The binder covers a largely helical surface, bordered by loops and a short stretch of strand, on a Halapricum protein of the polyketide cyclase/dehydrase family. This surface mixes aromatic and charged side chains with exposed backbone groups.

Target sequence: MFHSEAELTVSVPPRTAFSFVADPYNLVKLIPGLLRVTEVTERSDGTRRGRYEYELAGISLTGAFEDTHHEEPALLVRSLTGAVEGTWRYRFEDAPGGTTITHVAELEFPETVLDRLPELAVQAYVDGEIQTAIATLRAFLNVEQ

The starting binder is an antibody Fv: VH: QVQLQESGPGLVKPSETLSLTCTVSGFSISNSLWHWVRQAPGKGLEWLGVIYAEGDTRYNTPFTSRLTISVDTSKNQFSLKLSSVTAADTAVYYCARLHPLDPTHWGQGTLVTVSS VL: EIVLTQSPDFQSVTPKEKVTITCRASQSVSEHLHWYQQKPDQSPKLLIKHASVLVSGIPSRFSGSGSGTDFTLTINSLEAEDAATYYCQQDLEFPYTFGQGTKLEIK

A model of the two together, with the target as the first chain:
């Protein structure tokens, strides 16, 4: 299990930040390894599911995702199954002039990855990717005043 | 208010490098993504690429070997370099902020002609 | 890459008439579809964002509809100043892409 987390404060309200992150197509623009999502459907309670195509160090990883907890606008938990197993968790808290977003990734990778890369390298990749995603999320969620 | 302005040479010789700069005013370049789009005479709009404030880029597929987009945060500018140009690269070049939540902003555009 | 195909390529229209322009995506773009107007020698101008949201300052005669793969821009009562080329654009995923454009002229 690889764990990484990061936090940022943005200038939009929690509901705006939540809605942006809840749309899986927006995550494709933020996460370097997430190449595409497909077959995205929305359930009556607002939760989403679909399929992902992900790449880590040149290794193709595919599977499904599903929102397993959806507490708008405060908490979103997105579960991953298939080649990658685990969760992406997002917490949205009011802050002066906006929202503090906390992102936690808890991921397991298949033997095709772990046989080719030391655990330290996999951890460094996950840490780097979450930092990149958080930084680019700032670019989308800091608006003109 | 946010304003974008392209600058650079309007004439470039074949096989050389096209170089343009976009100056951003009214908004910090560090707080957004910045795009280049071009339009050949009489043709449609063609998205070239984007740069994130941290320096990460995404390029349209035909340009991945020739295009470099860079950012200079100290000058609040971002730039485009397109190497090995031909007459097919003659176009009006726009810098833009294509933002999902904010108003869209475009520069006025600058014509670059590739000619001997 | 997501290809956007507009129809028609060109239309000559009479003032006060209703004009409909379509955009078809090669795969679903959800509501990540935007409409631009471009007049000669000018930068593109955003009219409609997210398929149906009218941009502030754009006349209410413009409207957009659709989701997924099929989208429509409507001008309910054409005015002479609406003579321009219109583009749809998707930002669902990189690379961003534009339709080939629809040129409207006044009869």
């Amino acid at each position: 299990m690889f764990h990484s987390e990061a936090e940022l404060t943005v200038s939009v309200p929690p509901r705006t930040a939540f809605s942006f992150v809840a749309d899986p197509y927006n995550l494709v623009k933020l996460i370097p390894g997430l190449l595409r999502v497909t077959e995205v459907t929305e359930r009556s309670d607002g939760t989403r599911r679909g399929r992902y195509e992900y790449e880590l160090a040149g290794i193709s990883l595919t599977g499904a995702f599903e929102d397993t907890h959806h507490e708008e606008p405060a908490l979103l938990v997105r579960s991953l199954t298939g080649a990658v197993e685990g969760t992406w968790r997002y917490r949205f808290e009011d802050a002066p002039g906006g929202t503090t977003i906390t992102h936690v990734a808890e991921l397991e990778f298949p033997e095709t990855v772990l046989d080719r890369l030391p655990e330290l390298a996999v951890q460094a990749y996950v840490d780097g990717e979450i930092q990149t995603a958080i930084a680019t999320l700032r670019a989308f969620l800091n608006v003109e005043q | 208010q946010v304003q974008l302005q392209e600058s650079g040479p309007g004439l470039v010789k074949p096989s050389e490098t096209l170089s343009l700069t976009c100056t951003v005013s009214g908004f910090s370049i560090s707080n957004s993504l910045w795009h280049w789009v071009r339009q050949a005479p009489g043709k449609g709009l063609e998205w070239l690429g984007v740069i994130y404030a941290e320096g990460d880029t995404r390029y349209n597929t035909p340009f991945t070997s020739r295009l470099t987009i860079s950012v200079d945060t100290s000058k609040n500018q971002f730039s485009l370099k397109l190497s090995s140009v031909t007459a097919a690269d003659t176009a009006v070049y726009y810098c833009a902020r294509l933002h999902p939540l904010d108003p869209t902003h475009w520069g006025q555009g600058t014509l670059v002609t590739v000619s001997s | 890459e997501i290809v956007l195909t507009q129809s028609p390529d060109f239309q000559s229209v009479t003032p006060k008439e209703k004009v409909t322009i379509t955009c078809r995506a090669s795969q679903s773009v959800s509501e990540h579809l935007h409409w631009y107007q471009q007049k000669p020698d000018q930068s593109p101008k955003l009219l409609i964002k997210h398929a149906s949201v009218l941009v502030s300052g754009i006349p209410s005669r413009f409207s957009g509809s659709g989701s997924g793969t099929d989208f429509t821009l409507t001008i309910n009562s054409l005015e002479a100043e609406d003579a321009a080329t219109y583009y749809c654009q998707q930002d669902l995923e990189f690379p961003y892409t534009f339709g080939q454009g629809t040129k409207l002229e006044i009869k």

Residues are numbered sequentially along each chain. Binder residues are marked VH or VL, and unmarked residues belong to the target. All structures and outcomes here are computed predictions, and none is an experimental measurement.

## Variant 1

VH Leu33Ile + VL Ser30Asn ranks lower than the start. VH Leu33 rests against Ala139 and Phe140, while VL Ser30 only grazes Tyr25. Isoleucine branches closer to the backbone and may fit less well, but the variant has no reliable modelled pose to confirm this.

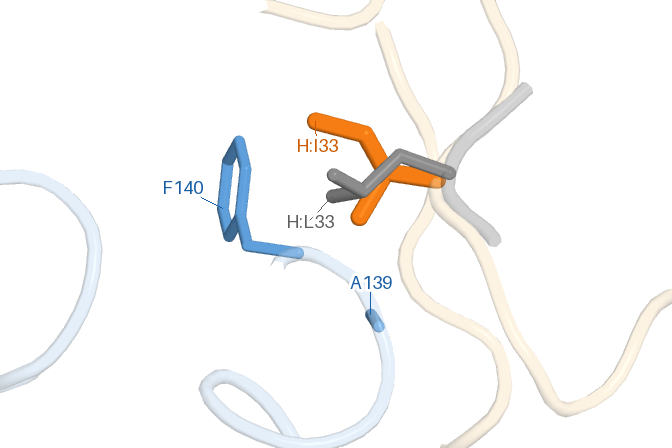
VH Leu33Ile beside Ala139 and Phe140, with the old side chain gray, the new one orange and target residues blue. The close-ups each come from a single predicted structure, whose polar contacts are dashed; the discussion ignores those that don't recur across predictions.

## Variant 2

VH Tyr52Gln + VL Leu92Ile ranks far lower than the start. VH Tyr52 hydrogen-bonds to the Lys29 backbone and lies against Thr136, and VL Leu92 contacts Tyr25. The new contacts are uncertain, though glutamine plausibly cannot match tyrosine's reach and broad ring.

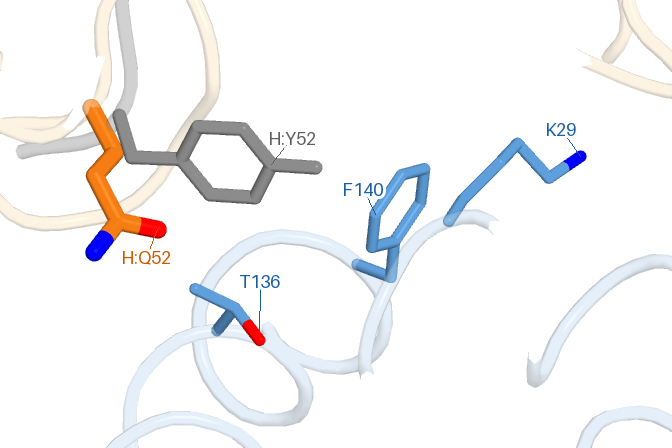
VH Tyr52Gln, laid onto the earlier pose, with Lys29, Thr136 and Phe140.

## Variant 3

With VL Phe94Ala + VL Tyr96Lys, the design ranks lower than the start. Both original rings meet Lys29, VL Tyr96 only faintly. The variant cannot be placed with confidence, but removing the rings and adding a positive charge near a target lysine could each be costly.

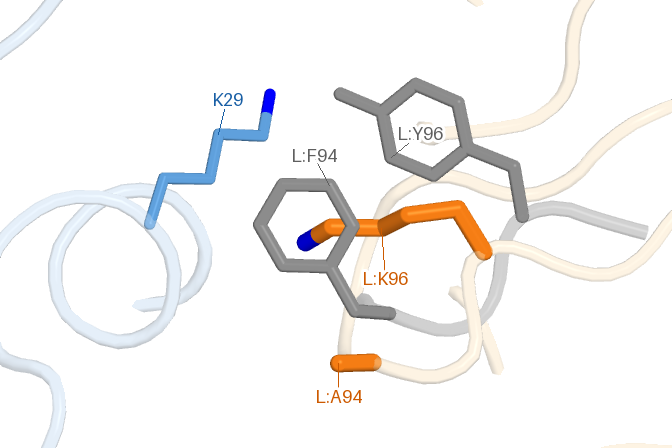
VL Phe94Ala and VL Tyr96Lys near Lys29.

## Variant 4

VH Tyr52Asp + VL Asp91Asn ranks far lower, so the start remains the best design so far. VL Asp91 bonds to Lys29 through its own backbone, which asparagine could in principle also do. Suspicion therefore falls on losing the VH Tyr52 contacts with Lys29 and Thr136, although the pose is uncertain and neither mutation is tested alone.

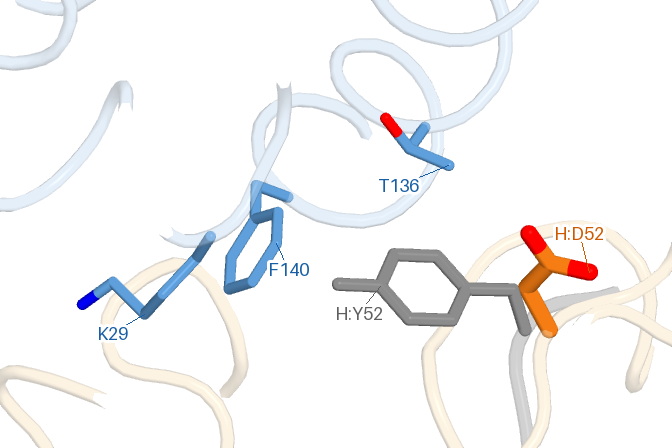
VH Tyr52Asp, laid onto the earlier pose, with Lys29, Thr136 and Phe140.

## Variant 5

VH Asn31Ser + VH Ala53Leu ranks higher than the start, and both mutations are carried forward. VH Ala53 has no steady contact, whereas leucine reaches Ala135, plausibly burying more nonpolar surface. VH position 31 stays peripheral.

Elsewhere, VH Arg58 gains a hydrogen bond to the Pro32 backbone, VH Pro100 meets Phe20, and VH Leu33 shifts from Ala139 to Thr136. VL Phe94 loses its packing against Lys29.

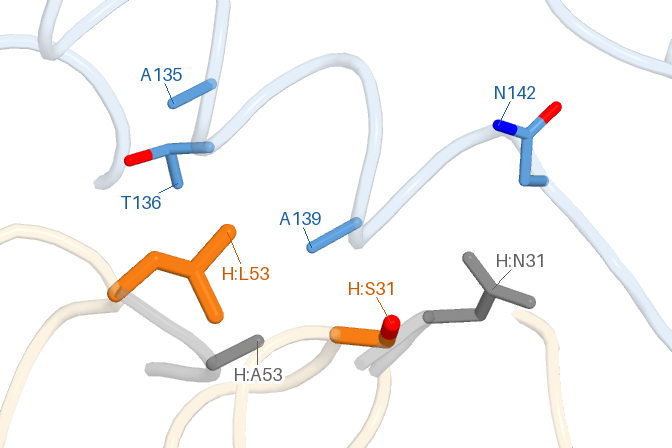
VH Asn31Ser and VH Ala53Leu with Ala135, Thr136, Ala139 and Asn142.

## Variant 6

VH Ser31Asp + VH Asp102Lys ranks higher than variant 5 and becomes the best design so far. VH position 31 still only brushes Ala139. At VH position 102, contact with Val143 gives way to hydrogen bonds with the Ala139 and Asn142 backbones. Lysine can donate to carbonyl oxygens where aspartate cannot, which may help. VH Leu101 also moves from Val143 to Phe20.

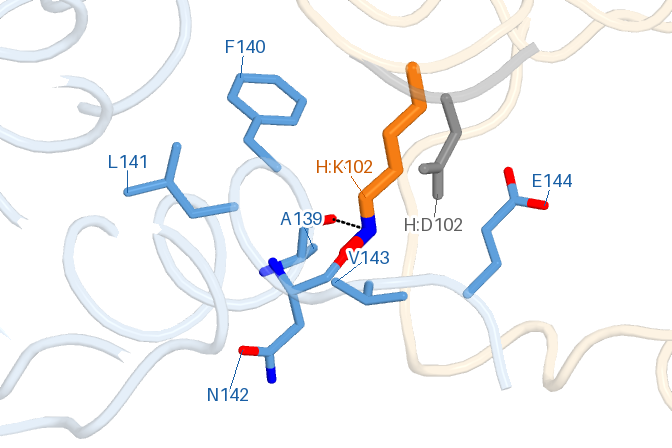
VH Asp102Lys beside the stretch from Ala139 to Glu144.

## Variant 7

Against variant 6, VH Phe27Asp + VH Leu33Phe ranks far lower. VH Phe27 lies against Glu144, and VH Leu33 against Thr136 and Phe140. No dependable pose emerges, but aspartate could repel Glu144, and phenylalanine could crowd the space that leucine fills.

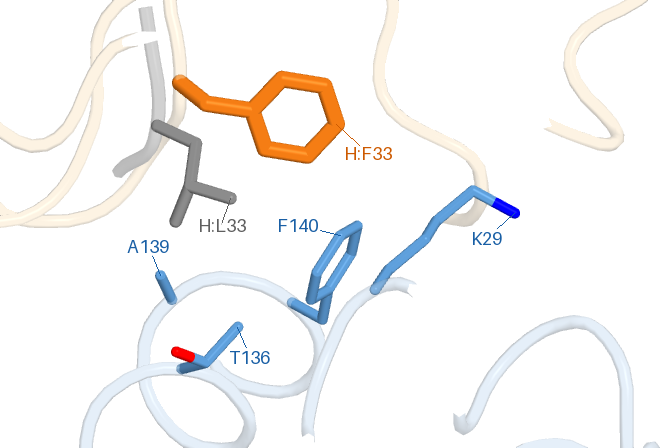
VH Leu33Phe with Lys29, Thr136, Ala139 and Phe140.

## Variant 8

VL His32Asn + VL Leu92Tyr ranks far lower than variant 6. Both original residues contact Tyr25, and VL His32 also hydrogen-bonds to Asp23. Asparagine may be too small for both roles, and tyrosine may fit poorly beside Tyr25, though the new arrangement is unresolved.

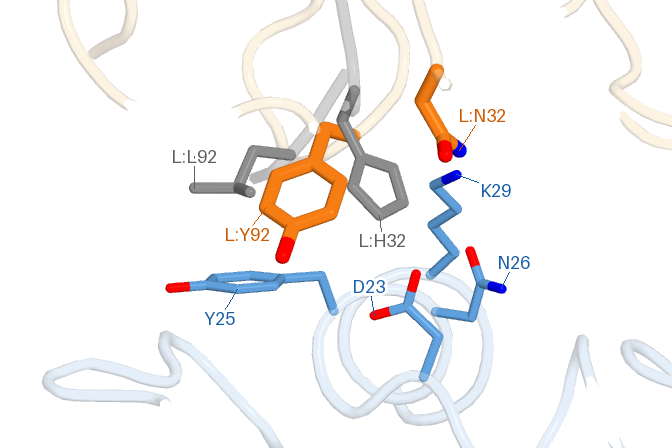
VL His32Asn and VL Leu92Tyr with Asp23, Tyr25, Asn26 and Lys29.

## Variant 9

VH His99Ala + VL Leu92Arg ranks far higher than variant 6, and both mutations are kept. VH Ala99 still touches Phe140 but gives up histidine's hydrogen bond to that residue's backbone. VL Arg92 maintains contact with Tyr25, as its long chain and flat charged tip allow.

VH Lys102 now also packs against Phe140, and VL His32 gains a hydrogen bond to Lys29. Alanine may let its neighbours settle, but the direct contacts do not explain so large a gain, and neither mutation can take sole credit.

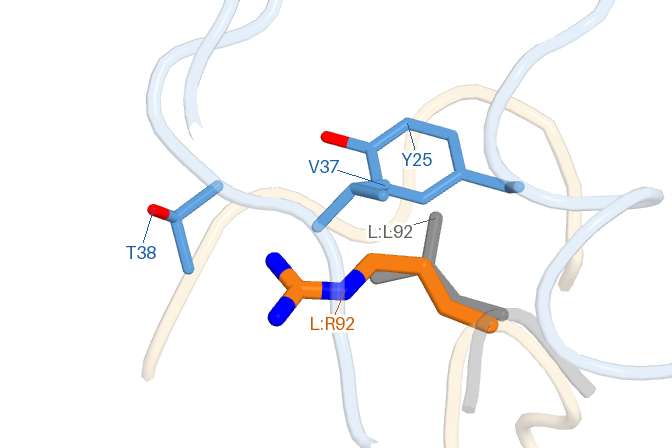
VL Leu92Arg with Tyr25, Val37 and Thr38.

## Variant 10

VH Arg58Trp + VH Leu101Met ranks far lower than variant 9. VH Arg58 hydrogen-bonds to the Pro32 and Leu34 backbones and leans on Leu35, while VH Leu101 contacts Phe20. Tryptophan probably cannot reproduce arginine's bonding pattern, although the variant has no trustworthy pose.

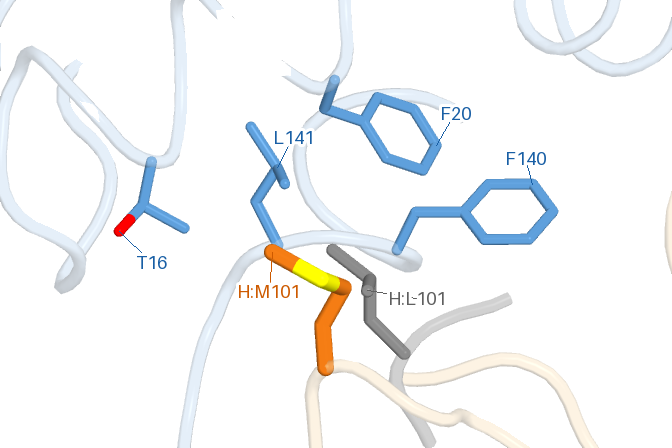
VH Leu101Met with Thr16, Phe20, Phe140 and Leu141.

## Variant 11

VH Glu54Gly + VH Lys102Asp ranks about level with variant 9 and is not kept. Glycine loses the contact with Thr132. Aspartate touches Val143 in place of lysine's Phe140 packing, Asn142 backbone bond and Glu144 salt bridge. VH Leu101 gains Val143, while other contacts lapse, including the VL Glu93 salt bridge to Arg36. These losses leave the even outcome unexplained, and suggest that lysine is not essential here.

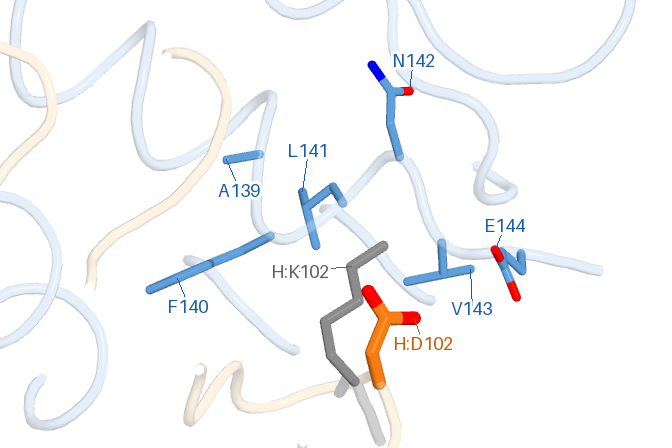
VH Lys102Asp beside the stretch from Ala139 to Glu144.

## Variant 12

VH Leu101Asp + VH Lys102Arg leaves the ranking about unchanged, so variant 9 stays. Arginine preserves lysine's links to Phe140, Asn142 and Glu144 and adds Ala139. That may offset losses nearby: VH Asp101 leaves Phe20 and only skims Phe140, and VH Pro100 loses its packing.

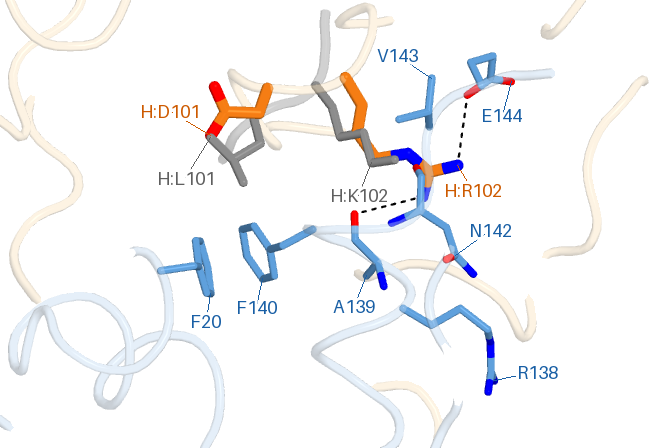
VH Leu101Asp and VH Lys102Arg with Phe20, Ala139, Phe140, Asn142 and Glu144.

## Variant 13

VH Lys102Gln + VL His32Tyr ranks far lower than variant 9. Glutamine bonds to the Ala139 and Asn142 backbones but lacks the Glu144 salt bridge. VL Tyr32 keeps Asp23 and Tyr25 and reaches Asn26, yet loses the bond to Lys29, and VL Ser30 slips off Tyr25. Since variant 11 tolerates losing the same salt bridge, the bulkier VL residue is the likelier cause, though this is an inference.

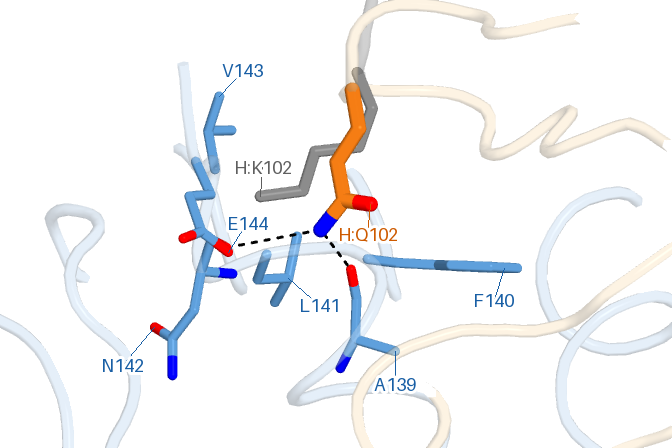
VH Lys102Gln beside the stretch from Ala139 to Glu144.

## Variant 14

Compared with variant 9, VH Phe27Val + VL Ser30Tyr ranks lower. Valine scarcely reaches Glu144, against which phenylalanine packs. VL Tyr30 keeps Tyr25 and adds a hydrogen bond to the Val40 backbone, but VL His32 loses its bond to Lys29. The added bond apparently does not repay these losses.

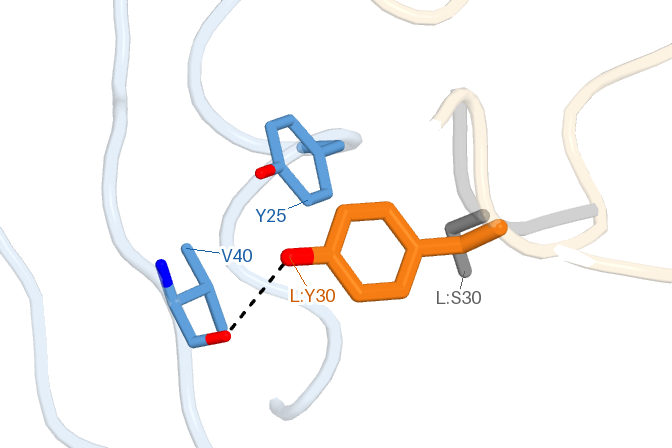
VL Ser30Tyr with Tyr25 and Val40.

## Variant 15

VL Arg92Tyr + VL Phe94Tyr ranks far lower than variant 9. VL Tyr92 retains packing with Tyr25 and adds a hydrogen bond to it, VL position 94 remains marginal, and VH Pro100 loses Lys29. The contacts do not account for a drop this large.

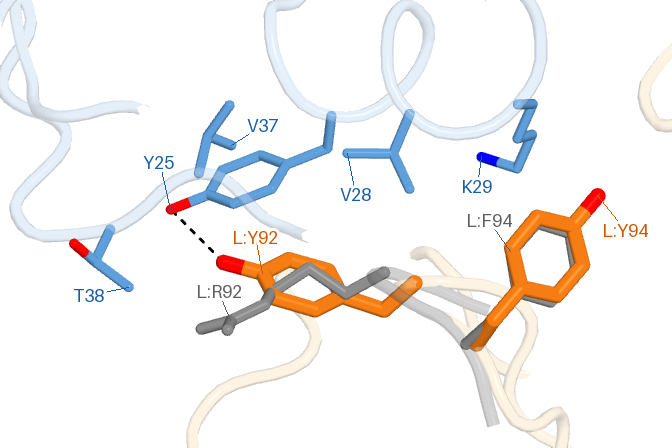
VL Arg92Tyr and VL Phe94Tyr with Tyr25, Val28, Lys29, Val37 and Thr38.

## Variant 16

VH Ala99Val + VH Pro100Ile ranks about the same as variant 9 and is not adopted. Valine keeps the Phe140 contact, but isoleucine loses proline's packing with Phe20, Lys29 and Phe140. VH Leu101 picks up Phe140 as VH Leu33 loses it, and VH Lys102 adds a bond to the Ala139 backbone, so the loop may compensate by rearranging.

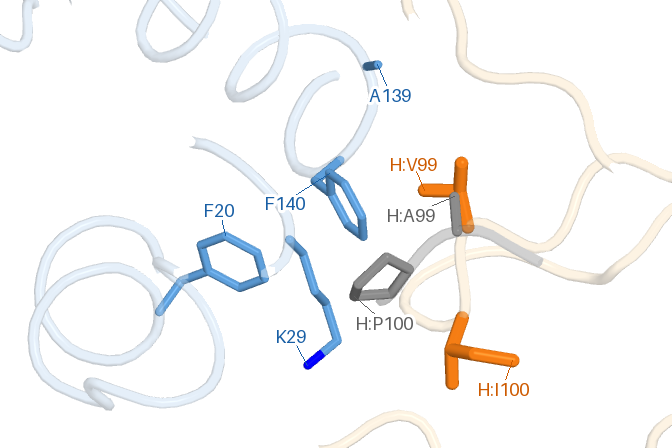
VH Ala99Val and VH Pro100Ile with Phe20, Lys29, Ala139 and Phe140.

## What the target wants

Variant 9 is the best overall, ranking far higher than the start with a confidently predicted interface. It carries VH Asn31Asp + VH Ala53Leu + VH His99Ala + VH Asp102Lys + VL Leu92Arg.

Final sequence: VH: QVQLQESGPGLVKPSETLSLTCTVSGFSISDSLWHWVRQAPGKGLEWLGVIYLEGDTRYNTPFTSRLTISVDTSKNQFSLKLSSVTAADTAVYYCARLAPLKPTHWGQGTLVTVSS VL: EIVLTQSPDFQSVTPKEKVTITCRASQSVSEHLHWYQQKPDQSPKLLIKHASVLVSGIPSRFSGSGSGTDFTLTINSLEAEDAATYYCQQDREFPYTFGQGTKLEIK

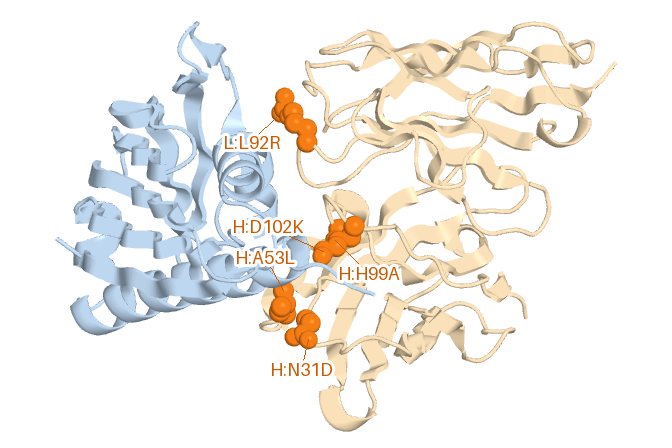
The whole final complex, with the target pale blue, the binder pale orange and side chains that differ from the start as orange spheres.

Every variant pairs two mutations, so preferences at single positions are inferred. Along the target backbone from Lys29 to Leu34, the predictions favor long hydrogen-bond donors, VH Tyr52 and VH Arg58. Against Ala135, Thr136 and Phe140, they favor leucines at VH positions 33 and 53 and a small nonpolar residue at VH position 99. Around Asp23, Tyr25 and Lys29, they favor a compact, hydrogen-bonding ring in VL His32, with VL Ser30 and VL Arg92 against Tyr25.

Near Glu144, the favored design keeps aromatic VH Phe27 and positive VH Arg97 and VH Lys102, although VH positions 100 to 102 tolerate several substitutions. The predictions argue against replacing VH Tyr52, VH Arg58 or VL His32, shrinking VH Phe27, reshaping VH Leu33, or placing tyrosine at VL position 92.